# Recognizing a helix and a loop: a nanobody against EthD

A surface that mixes greasy side chains, charges and exposed backbone poses an awkward chemical problem. A binder must cover the nonpolar parts while compensating the polar groups for the water they lose. The site considered here, built from helix, loop and a little strand, belongs to EthD, an ethyl tert-butyl ether degradation protein from Pseudomonadota. The binder is a nanobody (VHH) of 116 residues. All structures and binding outcomes described here are computed, not measured.

Target sequence: MFKIMIFARRKAGLSREELMSIYEEEHIALTNDLVAQEKLPPMVDYRRNYIDHDSAMNVGAIDFDVVTEVWFEDQAGFEANRRGLSDPQVAQLVGEDMAKFLDLTDIRYVVVDERRGGGEAP

Starting nanobody: QLQLVESGGGLVQAGGSMRLSCAASGTIAGALIGWHRQAPGKQRELVAKIIFDSTAYDDSVKGRFTISRDNTKNTVYLQMNSLKVEDTAVYYCAAKESITSNEEYWGQGTQVTVSS

A model of the two together, with the target as the first chain:
């Protein structure tokens, strides 16, 4: 299992509800369409976690609005996703859609080593 | 592979203005493009970045520098106004073909020297 986490801030001026609506309805539909066209590989799992800022227990402010988690079967699946997203037409479609609801200048991507309850790798 | 060539650097007096250009060998329409600088003995630092209509700036240049692009010429610009001696550096253009690309392409740099 290969996992990435994506941290993003919503586009200036959007409400949390507008962020969720565009991401869940429009962007997910685009992603599913690109997978159906074989322009992106299938993902093992794809989760969006919308931050509830009022629940924050930190000293400082949380500076992102959504954490997206994506699972691939292995590293080759992740690399195929990156190749698909590097195609100019795919990159433009995805980027234009993301620009509707995210601040594209402040997106952070990381590969993670995930562990489950008993410390096992997934 | 995207190739980047910077131009427009040179010598300028403090308080002056200069425009840098970064010409790309291919389309930049969906690319994340940034200007970085490296002063002697310092680490390279981000100055400004642009993707689509979104821009971001380092605090030290905010209000003085403007990043812009012309997709028909595959070129990104850095307009630098109210230049200070502290802005003296080699300026580099860097690009990722998309926000999800790991590969980052760099130009060779152009020297900017601000004299007092």
């Amino acid at each position: 299992m290969f996992k990435i986490m994506i941290f993003a801030r919503r586009k200036a001026g959007l409400s949390r509800e507008e962020l969720m609506s565009i991401y869940e309805e429009e962007h997910i539909a685009l992603t599913n369409d690109l997978v159906a066209q074989e322009k992106l590989p299938p993902m093992v799992d794809y989760r969006r976690n919308y931050i509830d800022h009022d629940s924050a227990m930190n000293v400082g402010a949380i500076d992102f609005d959504v954490v997206t988690e994506v699972w691939f079967e292995d590293q080759a699946g992740f690399e195929a996703n990156r190749r698909g997203l590097s195609d100019p037409q795919v990159a433009q479609l995805v980027g234009e859609d993301m620009a509707k609801f995210l601040d594209l200048t402040d997106i952070r991507y990381v590969v993670v080593d995930e562990r489950r309850g008993g410390g096992e790798a997934p | 592979q995207l190739q980047l060539v910077e131009s427009g650097g040179g010598l300028v007096q403090a308080g002056g203005s200069m425009r840098l250009s970064c010409a790309a060998s291919g389309t930049i329409a969906g690319a994340l493009i940034g200007w970085h600088r490296q002063a002697p003995g310092k680490q390279r630092e981000l100055v400004a970045k642009i993707i689509f209509d979104s821009t971001a700036y380092d605090d030290s240049v905010k209000g003085r520098f403007t990043i812009s692009r012309d997709n028909t010429k595959n070129t990104v610009y850095l307009q630098m106004n109210s230049l200070k001696v502290e802005d003296t550096a080699v300026y580099y253009c860097a690009a990722k073909e998309s926000i999800t690309s790991n590969e980052e392409y760099w130009g060779q740099g152009t020297q900017v020297t601000v004299s007092s």

Residues are numbered sequentially along each chain, without an antibody numbering scheme. Each variant is made from the working design, the best nanobody so far, and is compared with it.

## 1. K49E

Binder K49, in CDR2, lies against target T105 and forms a hydrogen bond to its backbone. Glutamate reverses the charge. The K49E variant's predicted grip on the target is about as tight as before, and K49 stays.

E49 still touches T105 but loses the hydrogen bond, while binder S54 gains one to the backbone of target L104. One bond may compensate for the other.

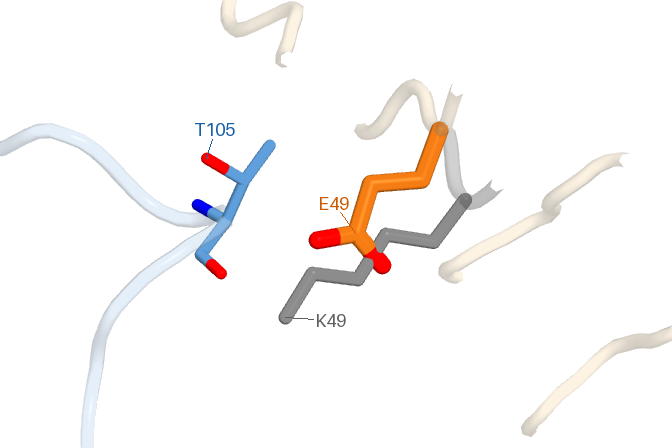
K49E beside target T105, with the old side chain in gray, the new one in orange and the target's residues in blue. These views use one predicted model apiece and draw its polar contacts as dashes; the description keeps to bonds found in a majority of the models.

## 2. I51E

Binder I51, also in CDR2, rests on target L104 and here becomes glutamate. My read on the prediction for I51E is a probable loss in affinity, so I51 remains.

The variant has no reliably modelled placement, leaving its contacts unknown. Plausibly, a carboxylate pays for shedding water beside a leucine and receives no polar partner in return.

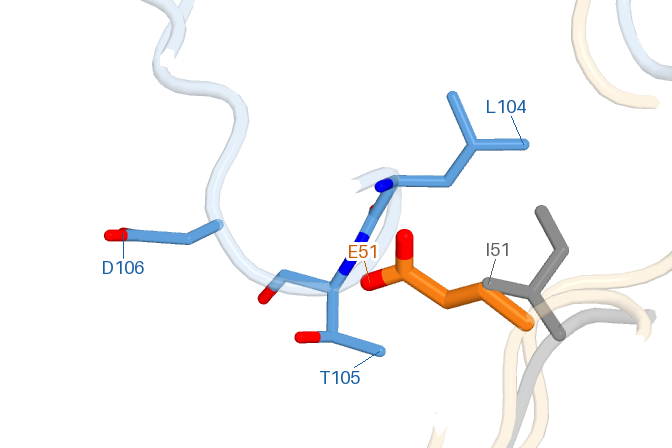
I51E laid onto the earlier design's pose, with target L104, T105 and D106.

## 3. S54T and S98T

Two binder serines each gain a methyl group. S54 in CDR2 grazes target T105, and S98 in CDR3 has no lasting contact. Together, the changes leave predicted affinity essentially unaltered, and neither is kept.

T54 settles against T105, while T98 brushes target L85, S86 and A91. The added contact seems too modest to matter, although opposing effects could also cancel.

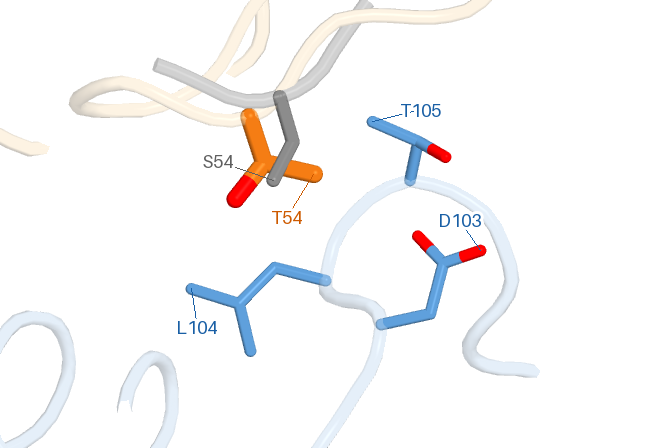
S54T with target D103, L104 and T105.

## 4. T100V and N102Y

In the binder's CDR3, T100 lies against target Y109 and N102 just reaches target R82. With valine and tyrosine in their places, the modelled grip is tighter than before. This variant becomes the working design.

V100 contacts target L85, and its backbone forms a hydrogen bond with R82. Y102 still only skims R82, while binder T27 comes to rest on target P88. Exchanging a hydroxyl for a methyl probably suits the neighborhood of L85, but neither change can be credited alone.

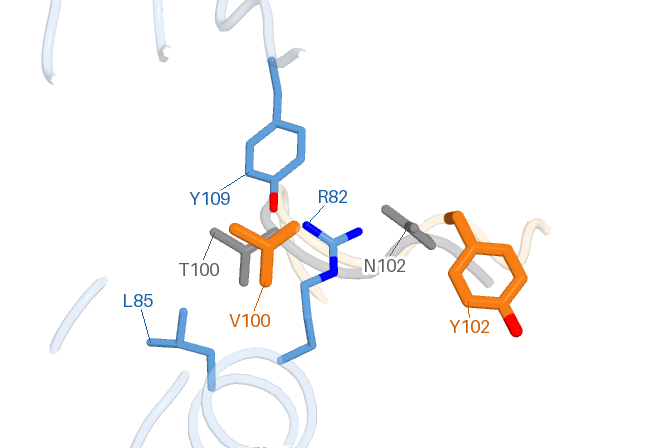
T100V and N102Y with target R82, L85 and Y109.

## 5. I51V and S54R

Binder I51, on target L104, is shortened by a carbon. Binder S54, at the fringe of target D103, L104 and T105, becomes a long cation. The computed result reads as a probable loss in affinity, and both changes are dropped.

No dependable arrangement of the complex emerges. Valine may cover L104 less well, arginine may fit poorly beside the target loop, or both.

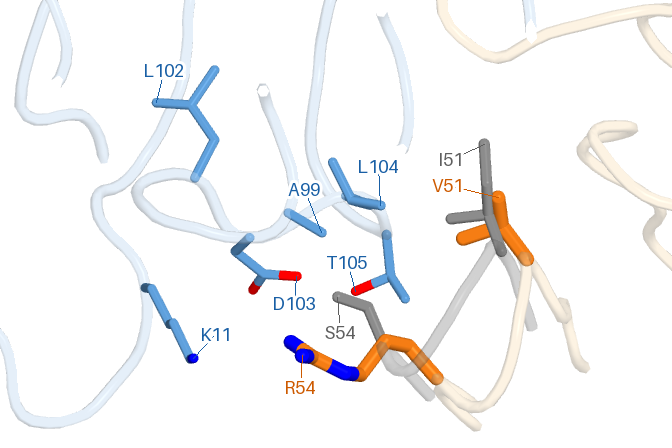
S54R and I51V with target K11, A99 and L102 through T105.

## 6. I99L

Binder I99, in CDR3, sits against target M98 and I107. Leucine keeps its volume but moves the branch outward. The I99L change increases the nanobody's predicted affinity and is carried forward.

L99 makes only light contact with target M98 and L104, so the contacts do not explain the gain. Removing a branch next to the backbone might let CDR3 sit more comfortably.

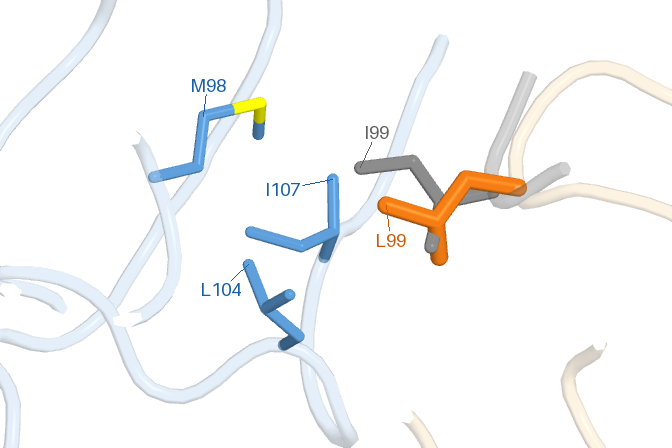
I99L with target M98, L104 and I107.

## 7. I51L

The same exchange of isomers is made at binder I51, the partner of target L104. The I51L variant's grip is predicted to be looser, and the working design keeps isoleucine.

L51 still meets L104, and binder S54 now touches that residue and bonds to its backbone, so no missing contact accounts for the loss. Alongside the glutamate and valine variants, this suggests that position 51 prefers the particular shape of isoleucine.

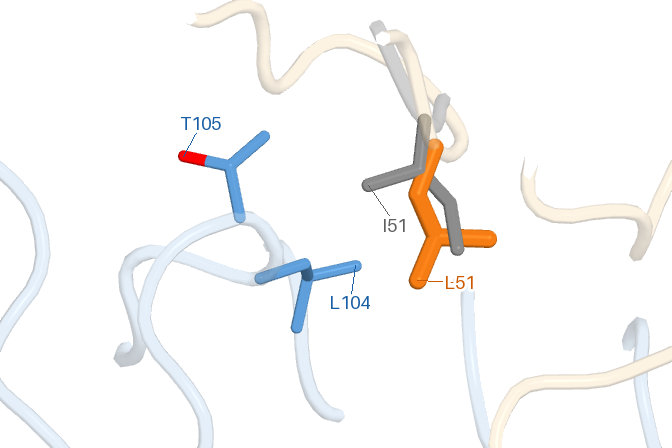
I51L with target L104 and T105.

## 8. F52V

Binder F52, in CDR2, spreads its ring over target Q92, G95, E96 and L104. Valine is much smaller. My read on F52V is a large predicted gain in affinity, and it joins the working design.

V52 gives up Q92, retains the other partners and adds target A99. Binder S54 lies against L104 and bonds to its backbone, and binder S98 closes on target S86. The ring may have been propping the surfaces apart, whereas a compact side chain lets its neighbors reach the target.

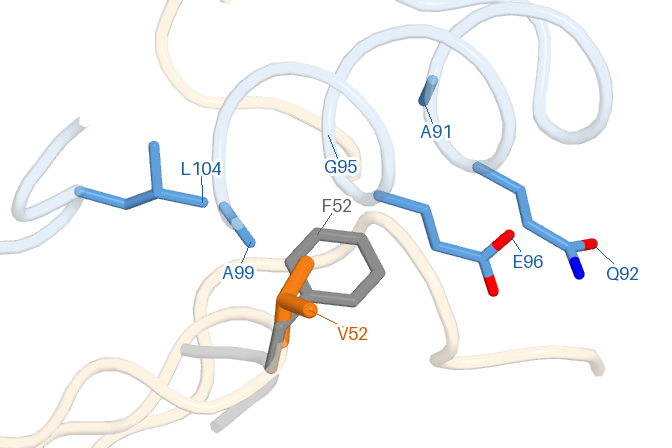
F52V with target A91, Q92, G95, E96, A99 and L104.

## 9. S54K and S101R

Binder S54 touches target L104 and bonds to its backbone, while S101 in CDR3 forms a hydrogen bond with target S86. Replacing them with lysine and arginine sharply decreases predicted affinity. Both serines stay.

The variant cannot be placed on the target with any certainty. Long, charged side chains probably struggle to reproduce the close hydrogen bonds of serine, although the loss cannot be assigned to either position.

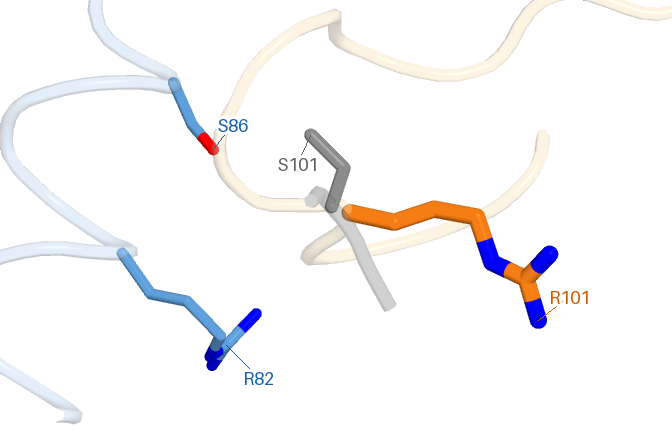
S101R laid onto the earlier design's pose, with target R82 and S86.

## 10. S98Q

Binder S98 nestles against target S86 and forms a hydrogen bond with it. Glutamine is also polar but reaches farther. The S98Q variant's computed grip is far looser than before, and it is set aside.

Its binding geometry is unresolved. Because threonine is tolerated here in variant 3, albeit in a different background, length is the likely difficulty: glutamine may not fit so near the target helix.

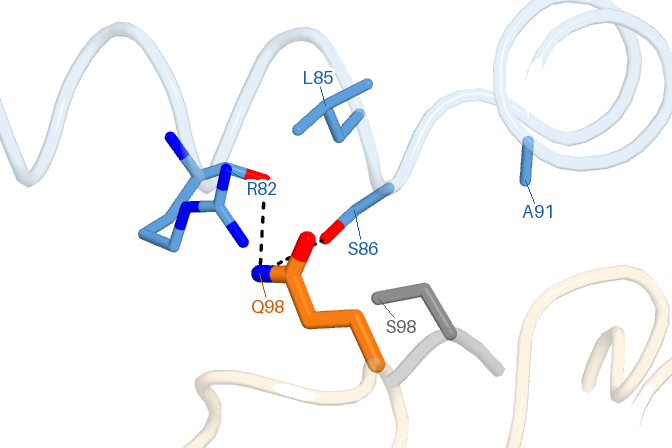
S98Q with target R82, L85, S86 and A91.

## 11. A29M and K49H

Binder A29, in CDR1, touches target Q92, and binder K49 contacts target T105 and bonds to its backbone. I read the prediction for methionine and histidine at these positions as a probable loss in affinity. Neither is retained.

M29 and H49 keep the same partners, but the hydrogen bond disappears. K49E loses that bond without a net penalty, so the cause here may be the absence of a compensating bond, or the bulk of methionine.

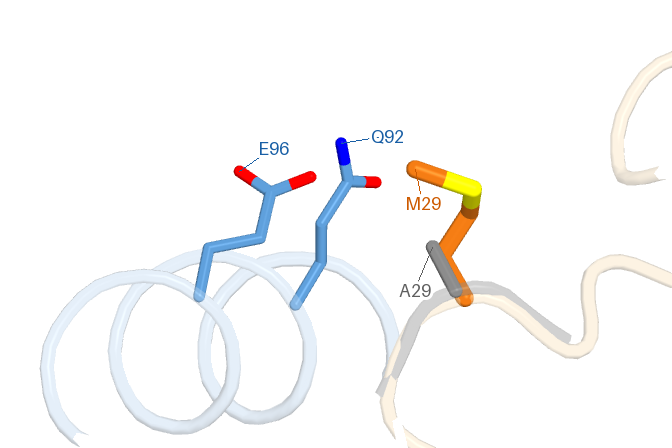
A29M with target Q92 and E96.

## 12. S54Q and Y102L

Binder S54 lies against target L104 and bonds to its backbone. Binder Y102 now rests on target R82, with hydrogen bonds to it and to target E79. The S54Q and Y102L changes together increase predicted affinity, and both enter the working design.

Q54 stays against L104 and bonds to the backbone of target A99, L102 and L104. The binder's own L102 keeps contact with R82 without the tyrosine's hydrogen bonds, and binder L99 settles onto target L104 and I107. In exchange, binder V52 leaves L104, binder D53 loses a salt bridge to target K11, and binder V100 loses its backbone bond to R82. An amide that both donates and accepts hydrogen bonds seems well suited to exposed loop backbone, but its contribution is not isolated.

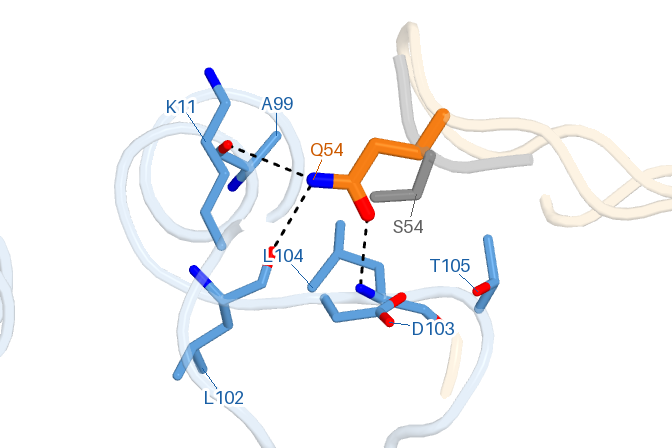
S54Q with target K11, A99 and L102 through T105.

## 13. D53V

Binder D53, in CDR2, makes only glancing contact with target A99. Valine removes its charge. The D53V variant's grip is expected to be looser, so aspartate remains.

V53 finds no stable partner, and so small a difference in contact hardly explains the result. Aspartate may support the turn of CDR2, or retain some attraction to target K11.

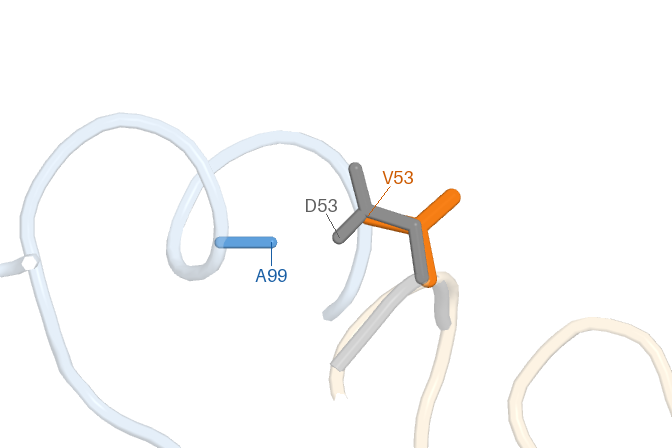
D53V with target A99.

## 14. D53H and A56V

Binder D53, at the edge of target A99, now becomes histidine, while binder A56, against target T105, grows to valine. The prediction points to a probable loss in affinity, and the working design is unchanged.

Neither new residue keeps a persistent contact with the target. Valine may be too broad for the place that alanine occupies, but the previous variant suggests that removing aspartate could suffice.

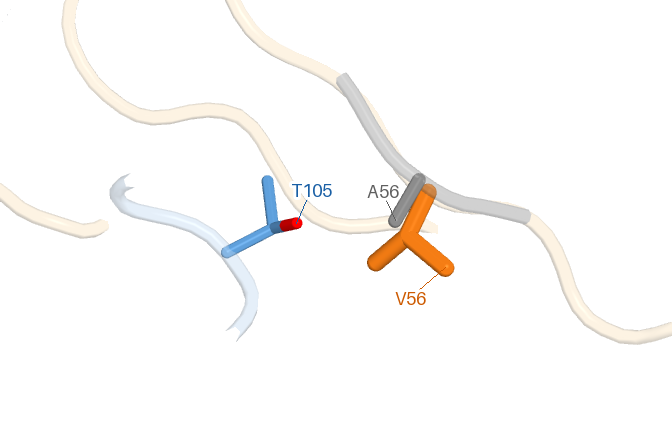
A56V with target T105.

## 15. V52L and L99W

Two nonpolar binder residues grow: V52, which touches target G95, E96 and A99, and L99, which touches target L104 and I107. The changes greatly decrease modelled affinity and are discarded.

L52 loses target A99, while W99 reaches target I6, M98 and I107. Binder I51, Q54 and L102 gain contacts with target T105, D103 and Y109, respectively. However, binder S98 loses both its contact and its hydrogen bond with target S86, and binder V100 leaves target R82. The added bulk may lift CDR3 from the helix, at a cost that the new contacts do not repay.

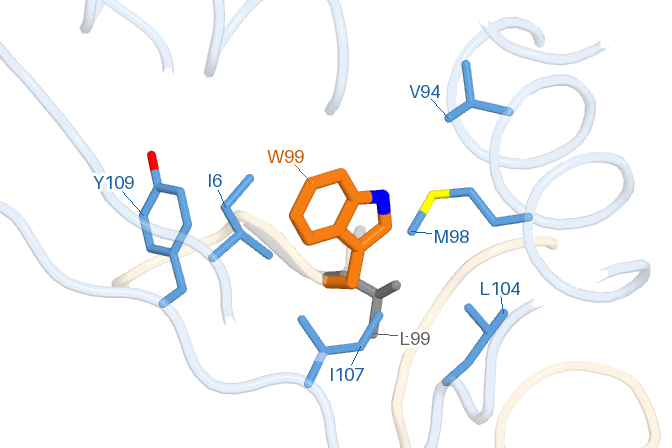
L99W with target I6, V94, M98, L104, I107 and Y109.

## 16. L102H

Binder L102 lies along target R82 and is exchanged for a polar ring. The L102H variant's predicted grip is neither appreciably tighter nor looser, and leucine stays.

H102 keeps the contact and adds a hydrogen bond to R82, as does the backbone of binder V100. These bonds may do little more than replace bonds to water.

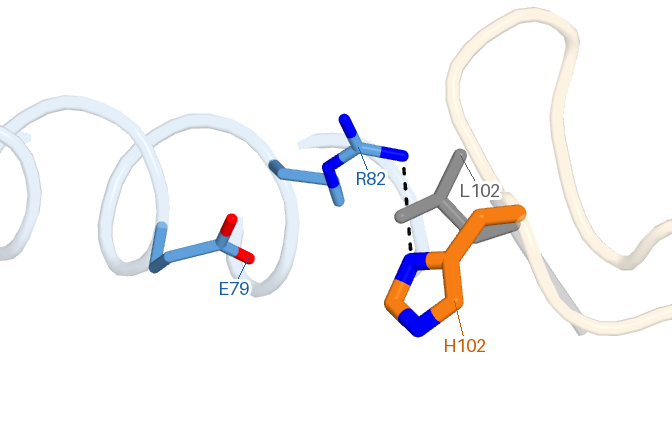
L102H with target E79 and R82.

## 17. G30N and S101G

Binder G30, in CDR1, lightly meets target A91 and Q92, and binder S101 now only grazes target R82 and S86. One position gains a side chain as the other loses one. My read on the pair is a large loss in predicted affinity, and neither is adopted.

N30 presses more fully on A91 and Q92, and G101 merely brushes S86. Meanwhile, binder A29 loses Q92 and binder S98 no longer sits snugly against S86. Asparagine may displace its neighbors, or glycine may make CDR3 too flexible.

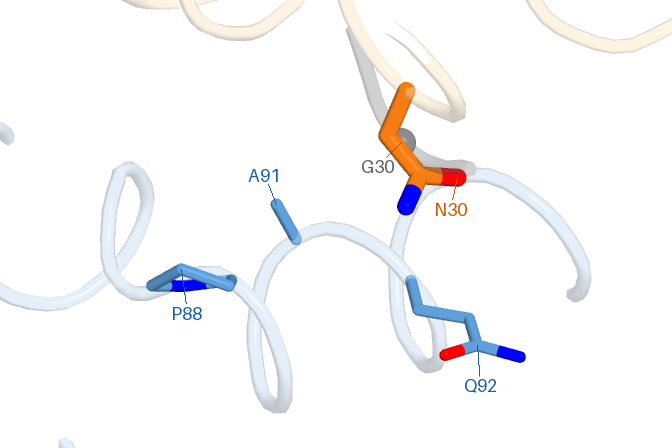
G30N with target P88, A91 and Q92.

## 18. L102R

Binder L102, against target R82, becomes an arginine itself. The L102R change does not appreciably alter computed affinity, and leucine is retained.

R102 still touches R82 and forms a salt bridge with target E79, while binder S101 gains a hydrogen bond to target S86. Repulsion between the neighboring arginines may offset these gains. Since histidine fares similarly, this position may simply be permissive.

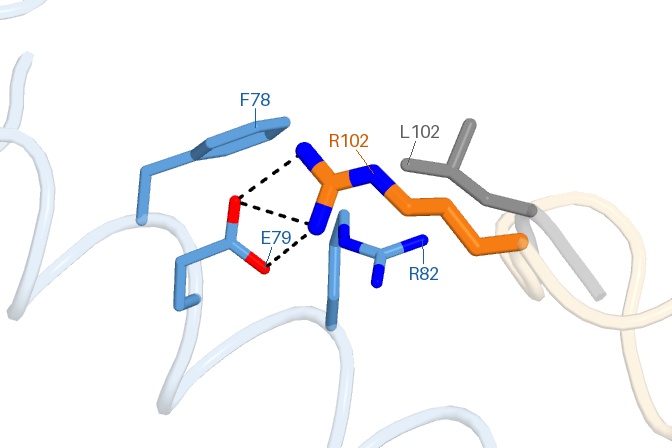
L102R with target F78, E79 and R82.

## What this target wants from a binder

The best design overall is variant 12, which carries F52V, S54Q, I99L, T100V and N102L relative to the start. Its predicted binding is far better than that of the starting nanobody, and its interface is modelled with confidence.

Final nanobody: QLQLVESGGGLVQAGGSMRLSCAASGTIAGALIGWHRQAPGKQRELVAKIIVDQTAYDDSVKGRFTISRDNTKNTVYLQMNSLKVEDTAVYYCAAKESLVSLEEYWGQGTQVTVSS

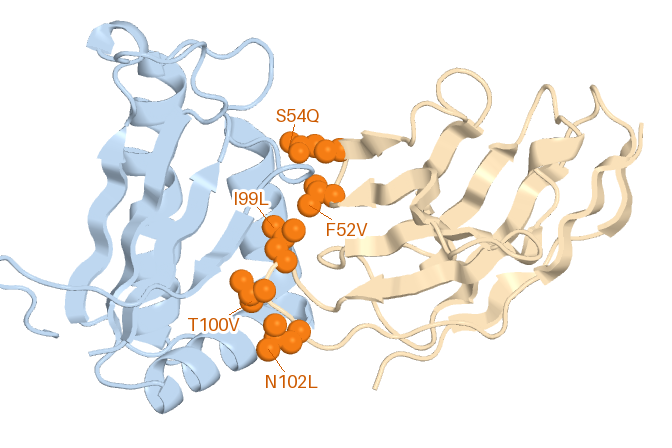
The whole final complex, with the target in pale blue, the binder in pale orange and the side chains that differ from the start as orange spheres.

The predictions favor aliphatic side chains of moderate size and particular shape. Binder I51 covers target L104, V52 fits against target G95, E96 and A99, and L99 meets target L104 and I107. Each of these preferences is supported by a single change. Binder V100, introduced as part of a pair, extends the patch to target R82, L85 and Y109.

Around this patch, the predictions favor neutral polar groups of suitable length: glutamine at binder position 54 for the backbone of the target loop, and a small serine at 98 for target S86. At the margins, binder K49 and A56 meet target T105, while binder T27 and A29 touch target P88 and Q92. Binder D53 is favored despite its slight contact, and binder position 102 accepts leucine, histidine or arginine beside target R82.

The predictions disfavor a negative charge or altered branching at binder position 51, phenylalanine at 52 and a long side chain at 98. With less certainty about the individual culprits, they also disfavor long cations at 54 and 101, glycine at 101, and added bulk at 29, 30, 56 and 99. Across this site, a close fit to both helix and loop appears to serve predicted affinity better than simply adding contacts.